Scientist: The target is a tautomerase cis-CaaD-like domain-containing protein from Hypocreales, an order of fungi, and the sequence here may be only one domain of it. The binder is a 70-residue minibinder.
Target: MPLWNIYHTEGTFASQEIRNKLAQDITKIYSRGENGLPAFYVVVQFIPLPAGHVFVGGEARDEKPFVRLVIQHMAVHSHEGVHMEDFPKQFSDYISATIKPYIADKGYDWEITVTDTQREFWRFNGIAPPPWRSEAERAWARDGRPSEWEGNKE
Starting binder: SAKEYAKEIVALMREVKKLMKNPDLSEEEREEAKEEFPDLFFALMLLYYFGDGDTDEAIEEGREIIRERQ
Where on the target does the binder sit?

Colleague: On a mostly greasy, aromatic surface. Two target helices supply Ile29, Tyr30, Phe87, Gln90, Phe91 and Tyr94, and strands supply His73 and Met74. Loops add Arg32, Asn35, Leu37, the stretch from Val76 to Glu85, and Trp132 with Arg133. The binder's second helix lies at the center, while helices 1 and 3 reach the edges. Keep in mind that everything here, structures and outcomes alike, is a structural model's computed prediction: likely, but not verified by measurement.

Scientist: The first candidate carries Phe41Tyr + Asp52Asn. Phe41 is in binder helix 2 and Asp52 is in the loop after it. What do they touch, and what follows?

Colleague: Phe41 rests on the target's Phe87 and Gln90, while Asp52 only grazes His77. The candidate comes out behind the starting design in the prediction, so the start remains the running best. The model gives neither new side chain a trustworthy placement. One possible reason is that Tyr41 brings a polar hydroxyl to a largely greasy spot, but the two substitutions can't be separated.

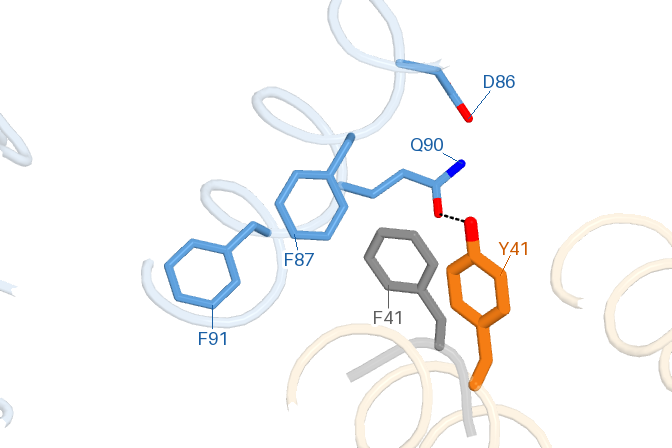
Close-up of Phe41Tyr near target residues Asp86, Phe87, Gln90 and Phe91, with the old side chain gray, the new one orange and the target blue. Dashes in these pictures mark polar contacts in a single prediction; only those that persist from model to model count as bonds in the text.

Scientist: Next is Tyr5Phe + Phe41Leu + Leu47Lys, again on the starting design. Tyr5, in helix 1, lies against the target's Asn35, Trp132 and Arg133. Phe41 covers Phe87 and Gln90, and Leu47 covers Trp132.

Colleague: Predicted affinity decreases, and the running best is unchanged. None of the three new residues is placed with confidence. Lys47 would put a positive charge where a greasy side chain met Trp132, with Arg133 close by, which is a plausible cost. Still, the trio can't say how much each member contributes.

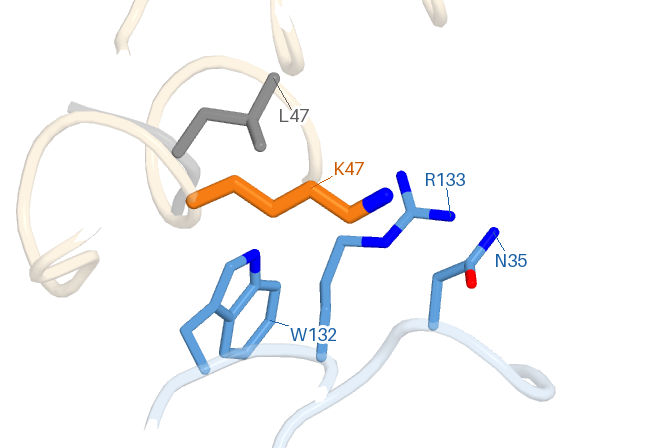
Close-up of Leu47Lys near target residues Asn35, Trp132 and Arg133.

Scientist: What about Phe42Lys + Tyr48Phe + Ile66Met? The first two are in helix 2, the third in helix 3.

Colleague: Phe42 is deeply engaged, touching Ile29, Tyr30, Arg32, Phe91 and Tyr94 of the target. Tyr48 contacts His77, Met84 and Phe87, and its side chain also hydrogen-bonds to the backbone of Val82. Ile66 meets Phe87 and Gln90. With all three replaced, the complex is predicted to be destabilized, and the candidate is dropped. The new contacts are unresolved. Lys42 places a charge in an aromatic pocket beside the target's own Arg32, a likely penalty, though the other two changes may matter as well.

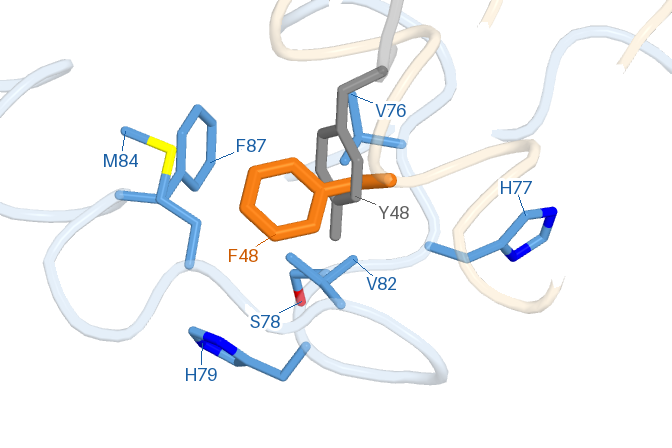
Close-up of Tyr48Phe near target residues Val76, His77, Ser78, His79, Val82, Met84 and Phe87.

Scientist: Then Tyr48Thr + Tyr49Gln + Arg63Leu, still on the starting design. Tyr48 has the contacts you just gave. What do the other two do?

Colleague: Tyr49 lies on the target's His73 and Ala75, and its backbone pairs with the backbone of Val76. Arg63, in helix 3, leans on Met84. This candidate also falls behind in the prediction and is not kept. No reliable picture of the new side chains emerges. Losing two aromatic rings from the middle of the interface is the simplest explanation, but it remains an inference about a combined change.

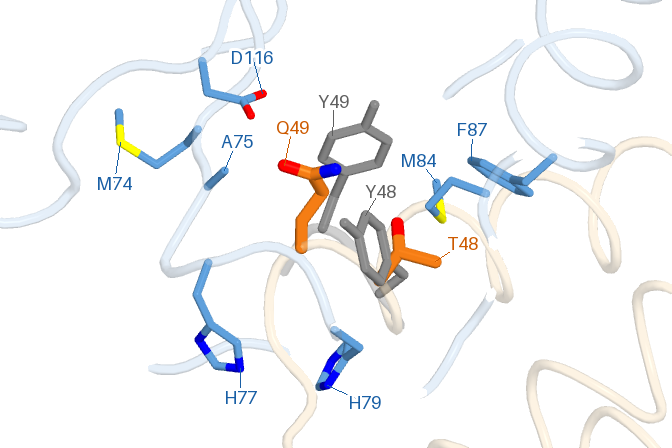
Close-up of Tyr48Thr and Tyr49Gln near target residues Met74, Ala75, His77, His79, Met84, Phe87 and Asp116.

Scientist: Now a single substitution, Phe50Leu, near the end of helix 2. Phe50 touches Met1, Leu37, Met74 and Trp132.

Colleague: It is predicted to destabilize the complex, so Phe50 stays in the running best. Here nothing else changed, so the loss belongs to this position. The model is unsure where Leu50 goes. Leucine is greasy too, which suggests that the aromatic ring itself is useful beside Trp132.

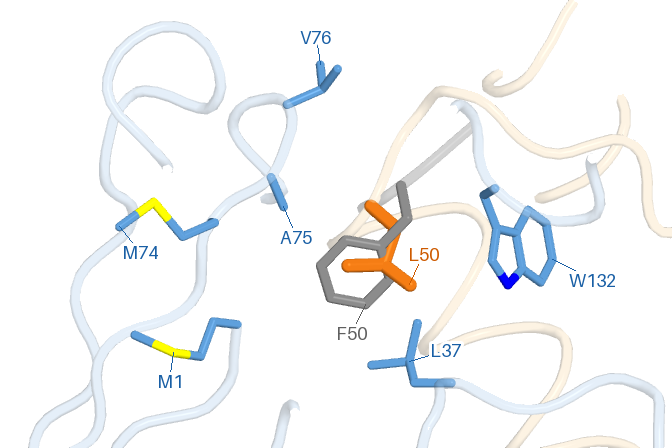
Close-up of Phe50Leu near target residues Met1, Leu37, Met74, Ala75, Val76 and Trp132.

Scientist: Another single one: Tyr49Val. Tyr49 has its side chain on His73 and Ala75, plus the backbone pairing with Val76.

Colleague: The running best holds its place, because predicted affinity decreases with valine. Its contacts are not confidently modelled. Valine is much shorter than tyrosine, so it probably covers less of the target surface.

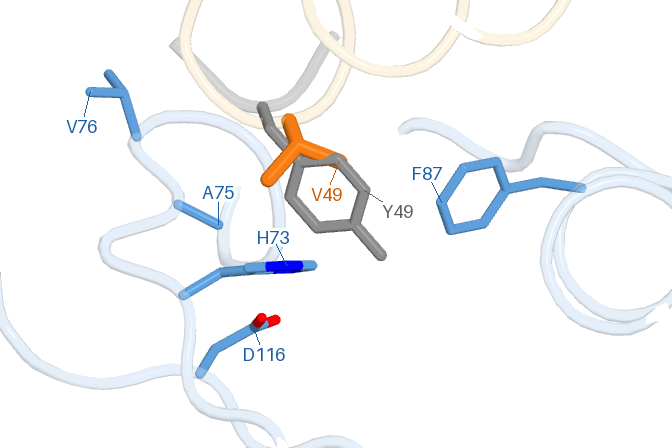
Close-up of Tyr49Val near target residues His73, Ala75, Val76, Phe87 and Asp116.

Scientist: The same position changes again in Leu46Ile + Tyr49Ala. Leu46, also in helix 2, touches Trp132.

Colleague: That pair comes out behind as well, and the starting design is still the one carried forward. Again the new side chains have no dependable placement. Alanine is smaller still than valine, so lost coverage at position 49 is a reasonable guess, while the effect of Ile46 can't be read separately.

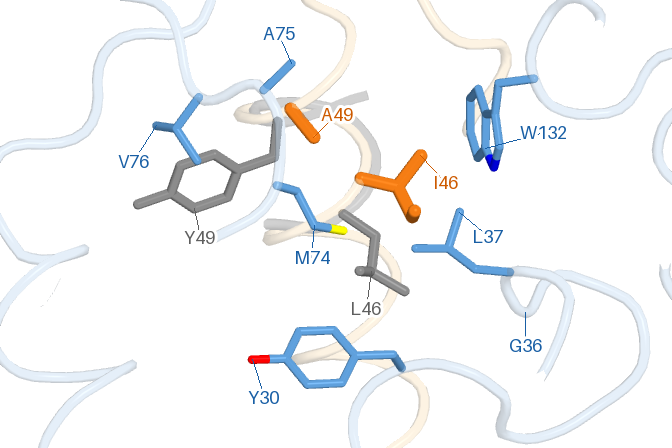
Close-up of Leu46Ile and Tyr49Ala near target residues Tyr30, Gly36, Leu37, Met74, Ala75, Val76 and Trp132.

Scientist: The next candidate is Ala2Asn + Phe42Met + Tyr49Met. Ala2 is at the start of helix 1, against the target's Arg133. Phe42 and Tyr49 have the contacts already described.

Colleague: This one comes out ahead in the prediction and becomes the running best. Met42 keeps Arg32, Phe91 and Tyr94 but gives up Ile29 and Tyr30. Met49 still covers His73, and its backbone now pairs with Val76 and His77. Asn2 makes only light contact with Trp132 and Arg133. Elsewhere, Phe50 gains Ala75 and Arg63 gains His83, while Tyr5 loses Trp132 and Ile66 loses Phe87. Methionine is long, flexible and greasy, which may let it fit this uneven surface, but the gain belongs to the trio as a whole.

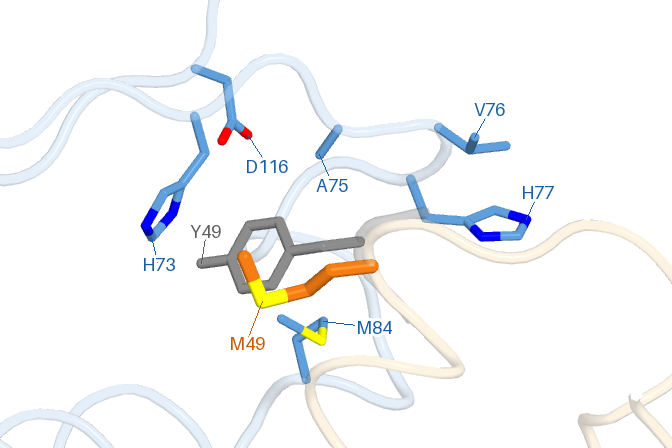
Close-up of Tyr49Met near target residues His73, Ala75, Val76, His77, Met84 and Asp116.

Scientist: On that new background comes Glu60Lys + Arg63Gln, both in helix 3. What do the old residues do there?

Colleague: Glu60 is only loosely near the target's His83. Arg63 does more: it contacts His83, hydrogen-bonds to the backbone of Val82 and forms salt bridges with Glu85 and Asp86. Even so, predicted affinity increases with the pair, and both substitutions are carried forward. Gln63 now touches Met84, and its side chain hydrogen-bonds to the backbone of Glu85 and Asp86. Lys60 sits loosely by Val82. Met49 gains Phe87 but loses its backbone bond to His77, and Phe41 loses Phe87. Perhaps a neutral, polar glutamine is well suited to exposed backbone, though the contacts don't show which substitution helps.

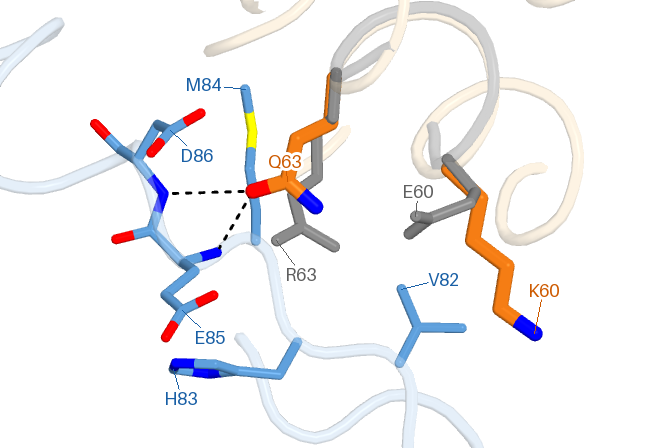
Close-up of Glu60Lys and Arg63Gln near target residues Val82, His83, Met84, Glu85 and Asp86.

Scientist: Back to the loop, with Asp52Gly alone. Asp52 now grazes the target's His79.

Colleague: The candidate is predicted to bind less well, and Asp52 is retained. Gly52 stays lightly near Ser78 and His79. Further away, Leu46 gains Leu37, but Met49 loses Phe87, Phe50 loses Ala75 and Gln63 loses its bond to the backbone of Asp86. Glycine makes a chain more flexible, which might loosen the neighboring helices, but the contacts alone don't prove it.

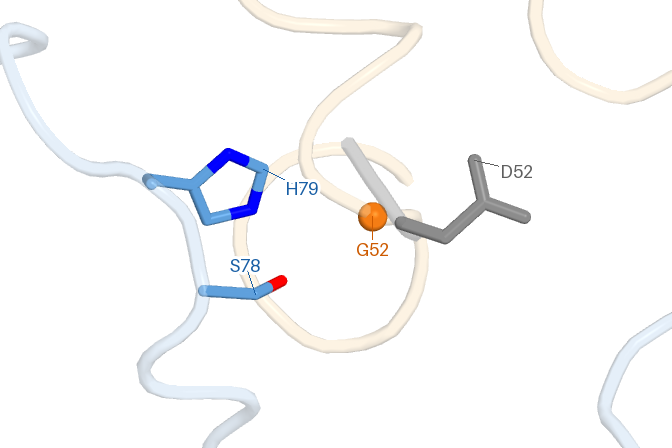
Close-up of Asp52Gly near target residues Ser78 and His79.

Scientist: Then Met42Asp, also alone. Met42 currently touches Ile29, Arg32, Phe91 and Tyr94.

Colleague: The complex is predicted to be strongly destabilized, a large loss, and Met42 stays. The model can't place Asp42 with confidence. A short, negatively charged side chain is a poor match for the greasy and aromatic residues here, and the nearby Arg32 evidently doesn't make up for that in the prediction.

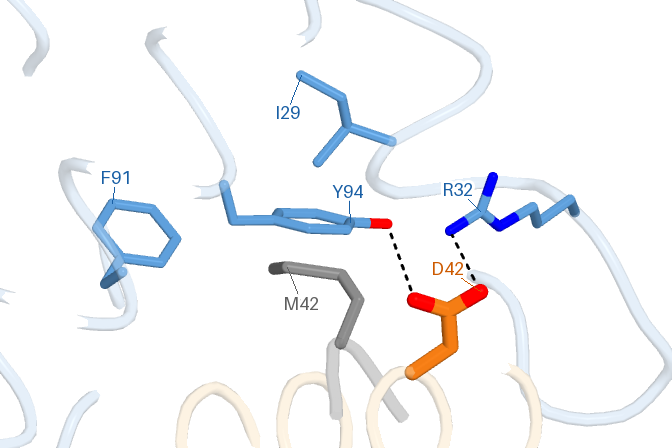
Close-up of Met42Asp near target residues Ile29, Arg32, Phe91 and Tyr94.

Scientist: Phe50Val + Asp52Glu is next. Phe50 covers Met1, Leu37, Met74, Ala75 and Trp132, and Asp52 is still just grazing His79.

Colleague: The running best survives, since this candidate comes out behind. Val50 keeps only Trp132, and Glu52 is loosely near Val76 and Arg119. Some contacts appear: Tyr5 hydrogen-bonds to Asn35, and Leu46 reaches Leu37 and Trp132. Others go: Leu46 leaves Tyr30, Asp56 leaves His79, and Gln63 loses the backbone of Asp86. The small, non-aromatic Val50 is the likelier culprit, in line with Phe50Leu, but Glu52 can't be cleared.

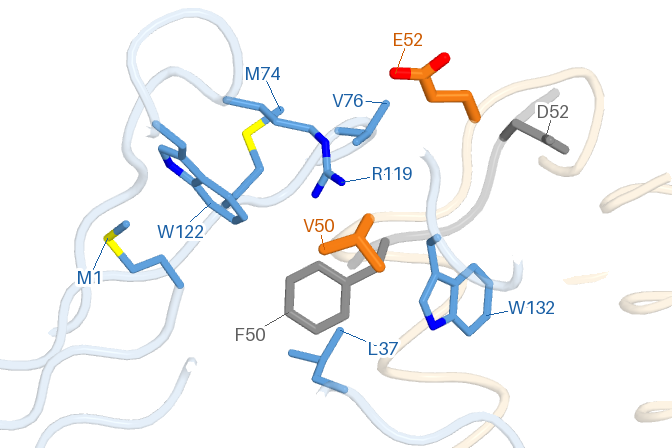
Close-up of Phe50Val and Asp52Glu near target residues Met1, Leu37, Met74, Val76, Arg119, Trp122 and Trp132.

Scientist: Tyr5Asp would set an acid beside the target's Arg133. Tyr5 now touches Asn35 and Arg133. How does that single change fare?

Colleague: Predicted affinity decreases, so tyrosine remains. Asp5 does form a salt bridge with Arg133, but contact with Asn35 is gone. Asn2 also loses its hydrogen bond to Arg133, and Gln63 its bond to the backbone of Asp86, while the backbone of Tyr48 gains a bond to His77. It seems that one charge pair doesn't repay the loss of a broad aromatic side chain.

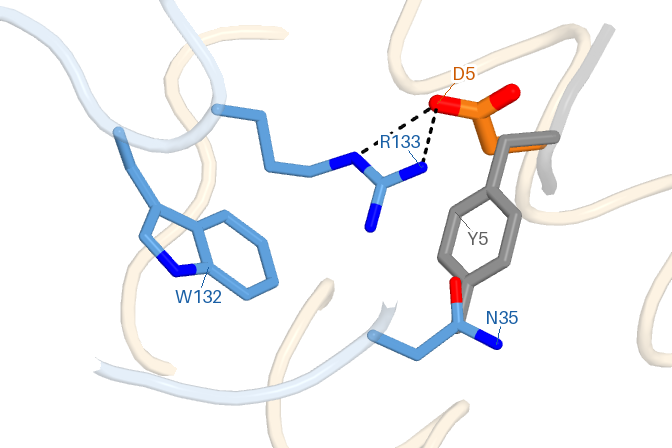
Close-up of Tyr5Asp near target residues Asn35, Trp132 and Arg133.

Scientist: The loop once more: Asp52Lys by itself, with Asp52 still lightly touching His79.

Colleague: It is predicted to weaken the complex, and aspartate is kept. Lys52 has no lasting contact with the target, and Asp56 no longer touches His79. The substitution reverses the charge, but such sparse contacts don't really explain the result.

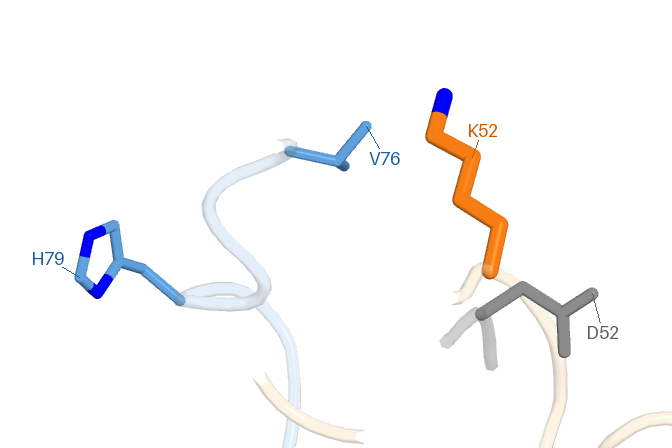
Close-up of Asp52Lys near target residues Val76 and His79.

Scientist: Phe41Val, alone, comes next. Phe41 now lies on Gln90 and Tyr94.

Colleague: This substitution is predicted to stabilize the complex, and Val41 joins the running best. It keeps Gln90 and lets go of Tyr94. Leu46 gains Arg32, and Gln63 gains a bond to the backbone of His83. The bulky ring was apparently not needed here. Tyr41 and Leu41 appeared only in combinations on the starting design, so they don't contradict this.

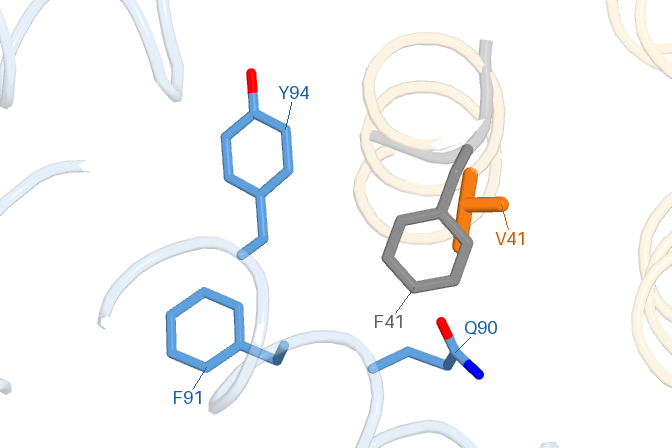
Close-up of Phe41Val near target residues Gln90, Phe91 and Tyr94.

Scientist: Last, Met45Ile + Leu47Ile + Phe50Tyr, all in helix 2. Met45 touches Met84, Phe87, Gln90 and Phe91; Leu47 touches Trp132; Phe50 touches Leu37, Met74, Ala75 and Trp132.

Colleague: The trio comes out ahead in the prediction and is carried forward. Ile45 and Ile47 keep the same partners as before. Tyr50 keeps Leu37 and Trp132 but loses Met74 and Ala75. The contact list doesn't account for the gain. It does show greasy side chains and an aromatic ring preserved where they were.

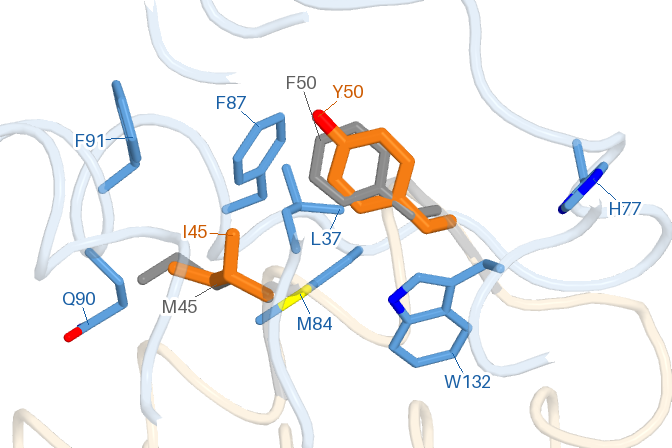
Close-up of Met45Ile and Phe50Tyr near target residues Leu37, His77, Met84, Phe87, Gln90, Phe91 and Trp132.

Scientist: So which design is the overall best?

Colleague: That last candidate, which is predicted to bind far better than the starting design. It carries Ala2Asn, Phe41Val, Phe42Met, Met45Ile, Leu47Ile, Tyr49Met, Phe50Tyr, Glu60Lys and Arg63Gln.
Final binder: SNKEYAKEIVALMREVKKLMKNPDLSEEEREEAKEEFPDLVMALILIYMYGDGDTDEAIKEGQEIIRERQ

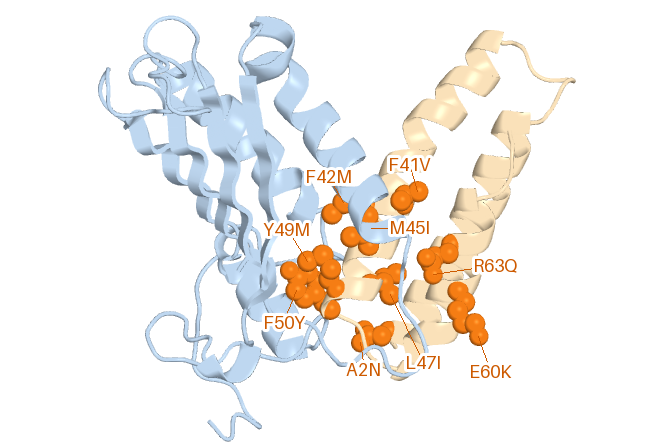
The whole final complex, with the target pale blue, the binder pale orange and the side chains that differ from the start shown as orange spheres.

Scientist: What does this target want from a binder, then?

Colleague: The predictions favor a greasy second helix. Position 42 needs a large, uncharged side chain among Ile29, Arg32, Phe91 and Tyr94; aspartate there is the clearest thing to avoid, and lysine appeared only in a losing trio. Position 50 favors an aromatic residue beside Trp132: leucine loses alone, valine loses in a pair, and tyrosine sits in a winning trio. Position 49 seems to want length and grease, as in tyrosine or methionine, rather than valine. Valine does suit position 41, and isoleucine is accepted at 45 and 47.

At the edges, keep Tyr5 rather than aspartate. Tyr48 is worth keeping too, though its replacements were tested only in combinations. Gln63 can hydrogen-bond to the backbone of the 83–86 loop, while Arg67 forms salt bridges with Glu85 and Asp86. Keep Asp52 as well: glycine and lysine each lose there alone, for reasons the contacts leave open.